Side-chain choices in a minibinder for bacterial ribonuclease P protein

A surface that mixes positive charges with exposed hydrophobic groups poses a chemical problem: a partner must displace water from the nonpolar parts without leaving polar groups buried and unpaired. The site considered here, on the protein component of bacterial ribonuclease P, is such a surface, with lysines and arginines lying among aromatic and aliphatic residues on helices and strands.

The target sequence is: MSKKYHLSKKNDFKRVFKEGKYYRQSFLDLKITENNFEISRFGFIVSLKISKKAVVRNKIRRRLSEIIRLKLPQIKTGFDMVILTQPGINGKSYKETEDALTILLKRANLLK

The starting design, a helical minibinder of 79 residues, is: MTEKERREELKKQAKELMDYARKRLKQKGLTERQKDALHGIINIGNFIEDLLAADDDLDFIETVVNEAKKIVEEVKRSE

Predicted structure:
Amino acid sequence: MSKKYHLSKKNDFKRVFKEGKYYRQSFLDLKITENNFEISRFGFIVSLKISKKAVVRNKIRRRLSEIIRLKLPQIKTGFDMVILTQPGINGKSYKETEDALTILLKRANLLK
Amino acid sequence: MTEKERREELKKQAKELMDYARKRLKQKGLTERQKDALHGIINIGNFIEDLLAADDDLDFIETVVNEAKKIVEEVKRSE
Repeated sequence: MSKKYHLSKKNDFKRVFKEGKYYRQSFLDLKITENNFEISRFGFIVSLKISKKAVVRNKIRRRLSEIIRLKLPQIKTGFDMVILTQPGINGKSYKETEDALTILLKRANLLK
Repeated sequence: MTEKERREELKKQAKELMDYARKRLKQKGLTERQKDALHGIINIGNFIEDLLAADDDLDFIETVVNEAKKIVEEVKRSE
């Protein structure tokens, strides 16, 4: 996923946590607030409780990022989003992860 | 307050928030919205613990703790 869609600065994460609305679906949580851009940006937090191995956590981040990249045309613009994962993601298939994320986006009214 | 004292206070607050949420989830009378909020507190608490373990920015950790506190207060008001 292109770097322009990445939420990476600590102050941006701080703002999303301070201002954002919270949604949960299964093993995924979402904090979301409006930004003043024409695009949405995405941050992914994978807890150490899922795995102490960075390789494992990075694979989960890449899977979430790929699901979002493929859904970008259907996702509303103008939002900064932080997606948090929980240990329940261990052993989940790509499809199970995609379904949970889709429901989460629908709950947050983020699908066009 | 020293950085050590501030860190220990934030750690204590995170534990208290997560303990509240875990205890409340064992009780009856929760809506699905309340259950989602309580699970959210635990998930944010896990993130706070990760930040503390990484010796991350205390101002950022405090911001995340305060947001978890807001969720706790929302649950309590909805009861």

Every structure and outcome below is a computed prediction, with no measured affinity behind it. The binder meets the target mainly through its second and third helices. Each trial makes one or two mutations in the incumbent, the best design so far, and is judged against it.

Trial 1 places E67S/K70R on the binder, and predicted binding rises sharply over the starting design. In helix 3, Glu67 lies against target Phe17 and Lys18 and forms a salt bridge with target Lys31. The smaller Ser67 stays against Phe17 and hydrogen-bonds to its backbone and to Lys31. Binder Lys70 only grazes Lys18, whereas Arg70 rests on it and hydrogen-bonds to the backbone of both Phe17 and Lys18. These new bonds plausibly outweigh the arginine's proximity to the like charge of Lys31 and a lost contact between binder Asp50 and target Ser47. Neither mutation can be credited alone, and both pass into the new incumbent.

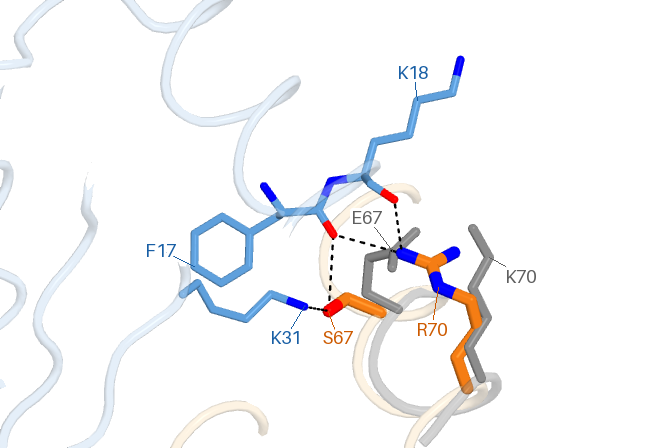
E67S/K70R beside target Phe17, Lys18 and Lys31, with old side chains in gray, new ones in orange and target residues in blue. Throughout, dashed lines are the polar contacts of just the one model drawn; the text goes by what most predictions agree on, which may be fewer bonds.

Trial 2, F60E/R70Y, is flagged for a large predicted loss of affinity. Binder Phe60, in helix 3, nestles among target Lys10, Phe13 and Lys14. The mutant yields no reliable bound structure, so its contacts are unknown. Glutamate presumably cannot replace the ring's nonpolar surface, and tyrosine lacks the guanidinium group of Arg70, but the two costs cannot be separated.

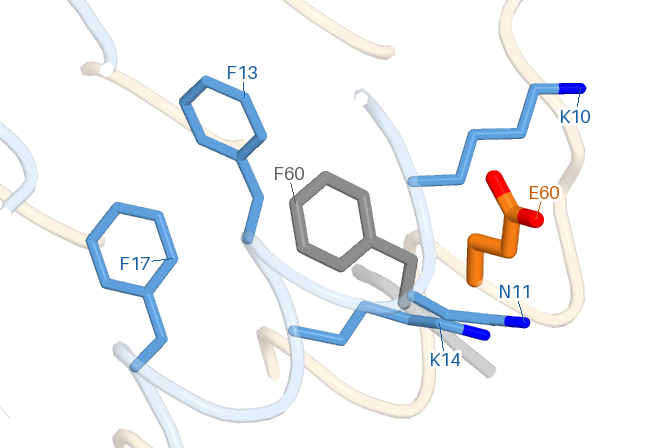
F60E with target Lys10, Phe13, Lys14 and Phe17.

In trial 3, the H39Y/T63V form of the binder is predicted to grip the target about as tightly as the incumbent. Tyr39 in helix 2 leans on target Arg24, as the histidine does. Val63 in helix 3 keeps threonine's contacts with target Lys14 and Lys18 and also reaches Phe17. Elsewhere, binder Phe47 meets target Leu84, and binder Asp57 pairs with Lys14. The added contacts bring no evident benefit, and the incumbent stays.

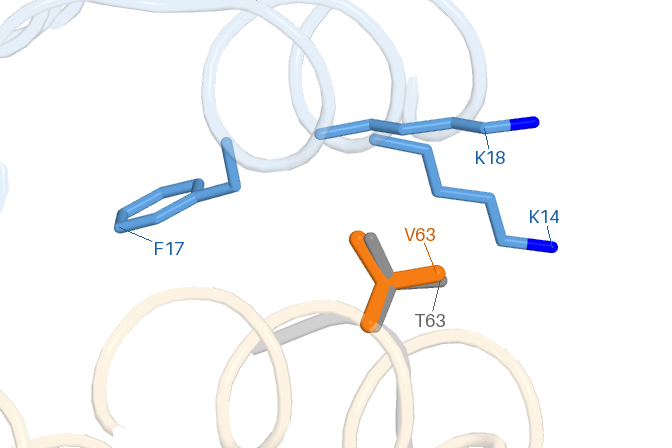
T63V with target Lys14, Phe17 and Lys18.

Trial 4 puts F60D/R70F on the binder, and predicted binding falls far below the incumbent's. Again the complex cannot be modelled with confidence. Aspartate is short and charged, while phenylalanine has no side-chain donor for the target backbone. Together with trial 2, this suggests that nearby target lysines are not enough to make an acid suitable at binder position 60, although both trials also remove Arg70.

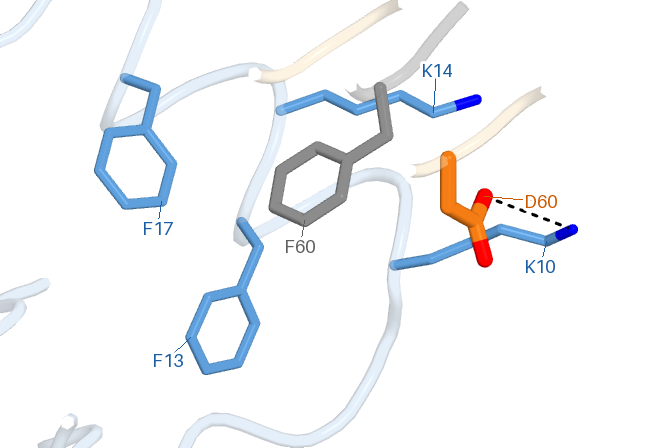
F60D with target Lys10, Phe13, Lys14 and Phe17.

Trial 5, H39F, registers as making little difference to predicted affinity and is not kept. Phenylalanine lies against target Arg24, just as histidine and tyrosine do. A flat ring seems to serve here whether or not it carries polar atoms.

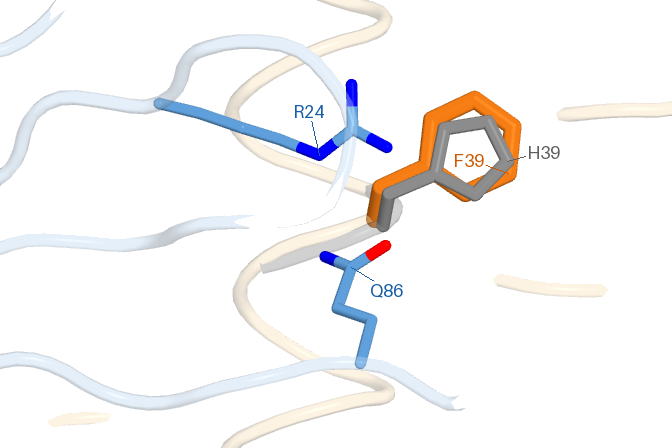
H39F with target Arg24 and Gln86.

In trial 6, the D50F form is expected to hold the target far less tightly. Binder Asp50, in helix 2, touches target Leu48 and hydrogen-bonds to its backbone. Phenylalanine preserves the touch but cannot make the bond. The likely lesson is that a hydrophobic target residue may matter more for its backbone than for its side chain.

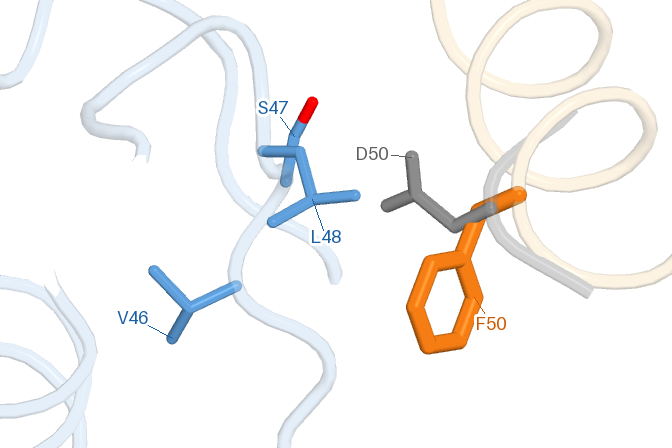
D50F with target Val46, Ser47 and Leu48.

Trial 7 introduces F47S, and predicted binding drops steeply. Binder Phe47 extends from helix 2 onto target Phe17 and Ile45, whereas serine merely brushes target Leu84 and Gln86. Contacts shift elsewhere too: binder Ile44 gains one with target Tyr22, for example, while binder Ser67 loses its bond to the Phe17 backbone. A small polar side chain probably leaves the hydrophobic patch poorly covered.

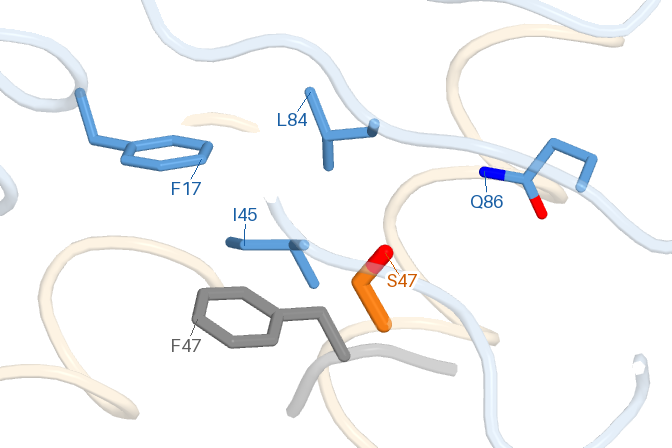
F47S with target Phe17, Ile45, Leu84 and Gln86.

Trial 8, N46H, is marked as roughly neutral for computed affinity. Asparagine and histidine at this helix 2 position both rest against target Lys49. The ring appears to add nothing, and Asn46 remains.

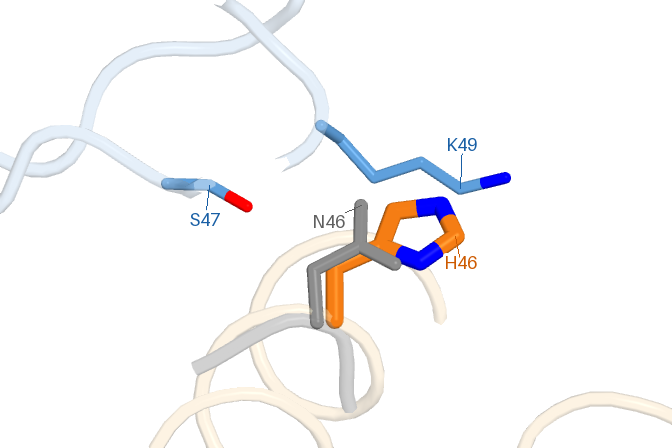
N46H with target Ser47 and Lys49.

In trial 9, the F47R form is predicted to grip much more weakly. No dependable placement of the binder emerges. Arginine is large, but it would bring a charge to the nonpolar patch of target Phe17 and Ile45, on a protein that is already strongly positive. Size alone is apparently insufficient at this position.

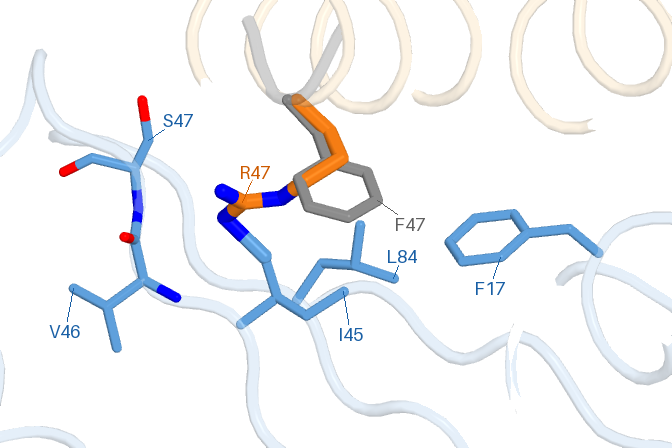
F47R with target Phe17, Ile45 and Leu84.

Trial 10 makes N43H/D50L, and modelled binding is far down on the incumbent. His43 in helix 2 retains asparagine's hydrogen bond to target Asp29 and its contact with Gln86, and also reaches target Arg24. Leu50 touches target Leu48 without bonding to its backbone. Binder Asn46 gains a hydrogen bond to Gln86, while binder Asp36 loses its packing against Arg24. Trial 6 makes the removal of Asp50 the likelier cause, though His43 may contribute.

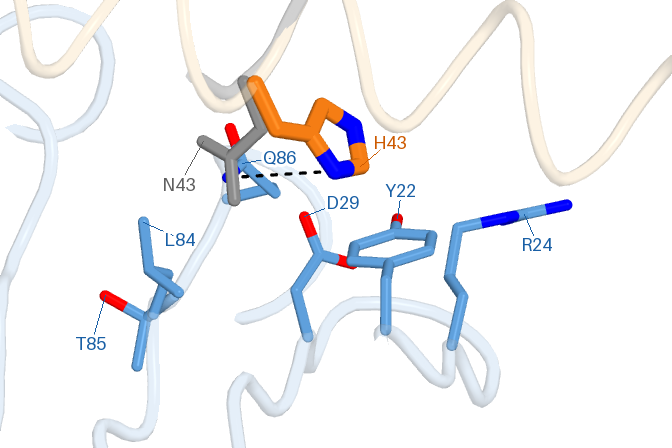
N43H with target Arg24, Asp29 and Gln86.

Trial 11, D36I, is flagged for a predicted loss of affinity. Binder Asp36, in helix 2, forms salt bridges with target Arg24 and Arg107, and its backbone hydrogen-bonds to target Tyr22. Isoleucine keeps only the packing against Arg24. A carboxylate probably suits this spot because it answers the charge of the neighbouring arginines.

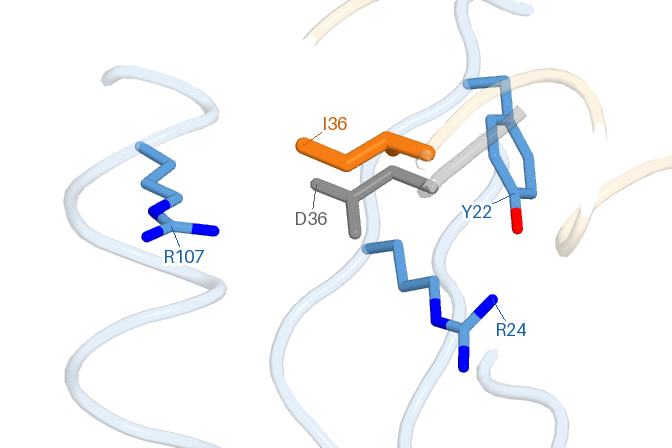
D36I with target Tyr22, Arg24 and Arg107.

In trial 12, the I71M form is predicted to grip the target far more tightly, and it becomes the incumbent. Both isoleucine and methionine at this helix 3 position lie against target Tyr22, so the contacts alone do not explain the gain. The longer, unbranched methionine may fit the aromatic ring more closely.

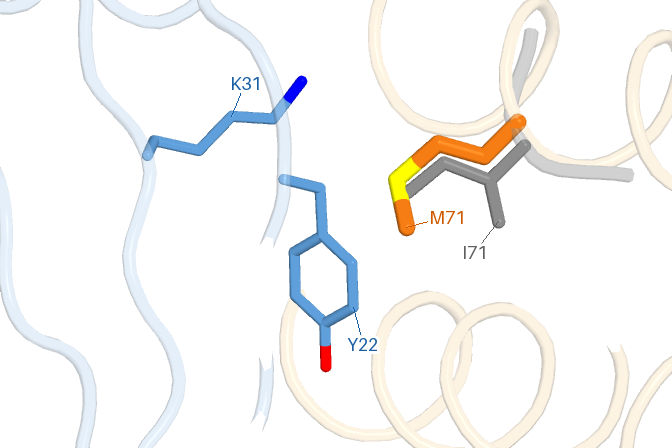
I71M with target Tyr22 and Lys31.

Trial 13 places A37E/F47S on the binder, and predicted binding goes down. Glu37 in helix 2, like alanine, scarcely reaches target Tyr22. Ser47 gives up target Phe17 and only skims Ile45 and Leu84. Binder Asp57 gains a salt bridge with target Lys14, but the backbones of binder Asp36 and Gly40 lose their bonds to Tyr22. The missing ring is again the probable cause. The penalty is milder than in trial 7, but the incumbent has changed, so Glu37 cannot be credited.

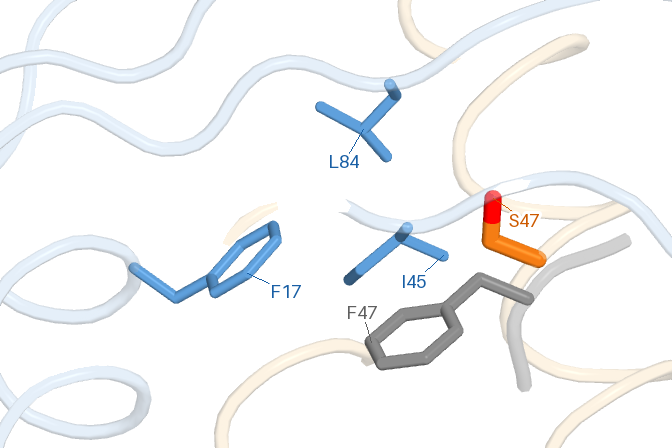
F47S with target Phe17, Ile45 and Leu84.

Trial 14, F47P, signals a large loss in computed affinity. Proline keeps contact with target Ile45 but not Phe17, and the same backbone bonds to target Tyr22 disappear, despite some new contacts elsewhere. Besides covering less surface, proline lacks an amide hydrogen and may distort helix 2.

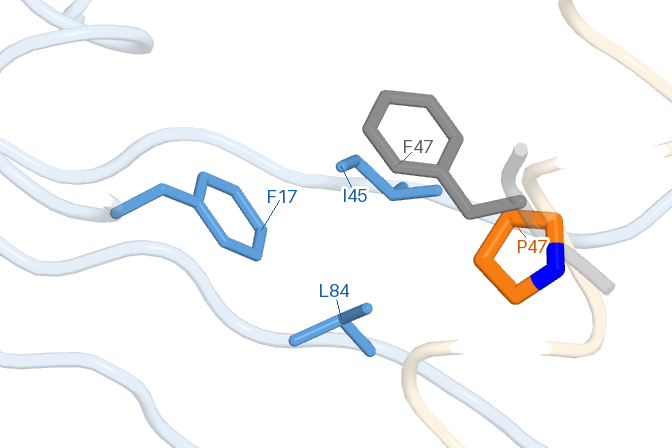
F47P with target Phe17, Ile45 and Leu84.

In trial 15, the E49F form is expected to hold on about as tightly as the incumbent, which stays. Binder Glu49, in helix 2, forms a salt bridge with target Lys49, whereas phenylalanine finds no lasting partner. The bridge seems to be worth little, perhaps because water solvates both charges well.

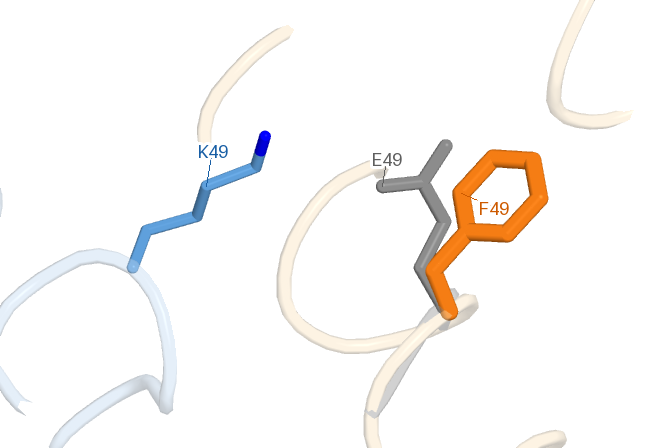
E49F with target Lys49.

Trial 16 introduces F47Y, and predicted binding is level with the incumbent's. Tyrosine covers target Phe17 and Ile45 as phenylalanine does. Set beside serine, arginine and proline, this points to the aromatic ring as the useful feature. The hydroxyl is tolerated, but Phe47 is retained.

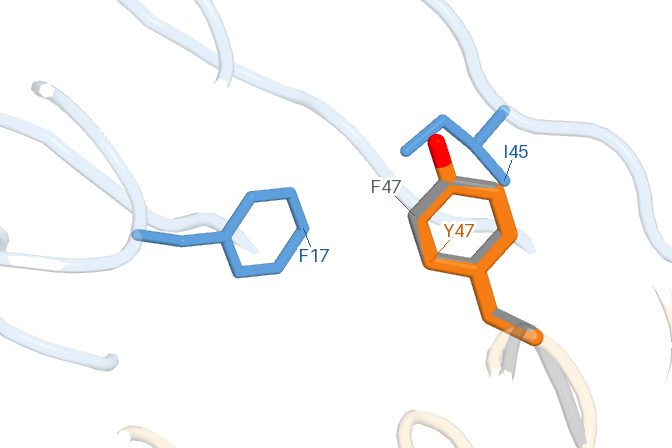
F47Y with target Phe17 and Ile45.

Trial 17, A37L, is flagged for a predicted gain in affinity and joins the incumbent. Leucine settles against target Tyr22, which alanine and glutamate hardly reach. Binder Arg33 also gains a hydrogen bond to the Tyr22 backbone, while binder Asn43 loses its packing against target Asp29. A larger nonpolar side chain plausibly helps by burying more of the tyrosine ring.

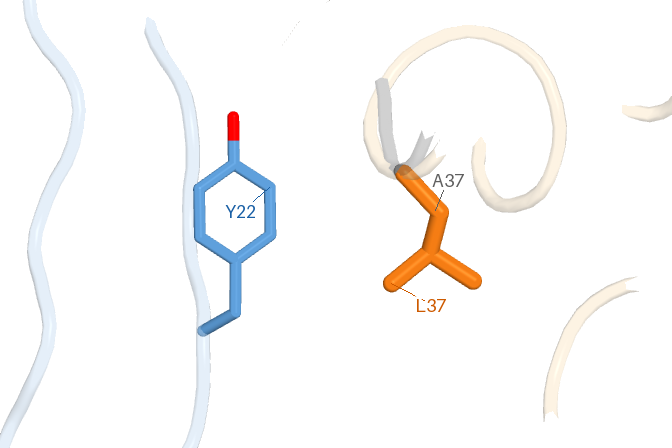
A37L with target Tyr22.

In trial 18, the T63V form is modelled as gripping about as tightly as the incumbent. As in trial 3, valine adds target Phe17 to the existing contacts with Lys14 and Lys18. Exchanging a hydroxyl for a methyl group on a side chain of the same shape appears to matter little, and Thr63 stays.

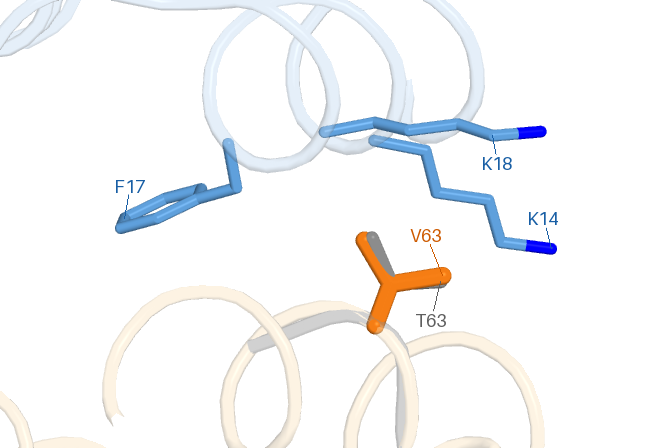
T63V with target Lys14, Phe17 and Lys18.

The best design of the series carries A37L/E67S/K70R/I71M. It is predicted to bind far better than the start, and its interface is modelled with confidence.

Its sequence is: MTEKERREELKKQAKELMDYARKRLKQKGLTERQKDLLHGIINIGNFIEDLLAADDDLDFIETVVNSAKRMVEEVKRSE

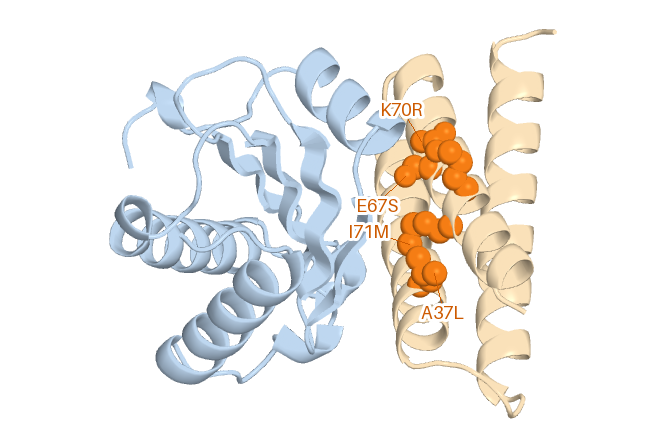
The whole final complex, with the target in pale blue, the binder in pale orange and the side chains that differ from the start as orange spheres.

Against this target, the predictions favor nonpolar cover for the exposed aromatic residues. Target Phe17 and Ile45 call for phenylalanine or tyrosine at binder position 47, with binder Phe60 and Val64 extending the cover around Phe17. Target Tyr22 is best served by methionine at binder position 71 and leucine at 37.

Around these patches, the predictions favor well-placed polar groups on the binder: Asp50 for the backbone of target Leu48, Asp36 for target Arg24 and Arg107, and Ser67 with Arg70, as a pair, for the backbone of target Phe17 and Lys18. Binder positions 39, 46, 49 and 63 tolerate the substitutions tried. The changes to avoid are a small, charged or helix-breaking residue at 47, a hydrophobic replacement for the aspartate at 36 or 50, and an acid at 60 combined with an aromatic residue at 70.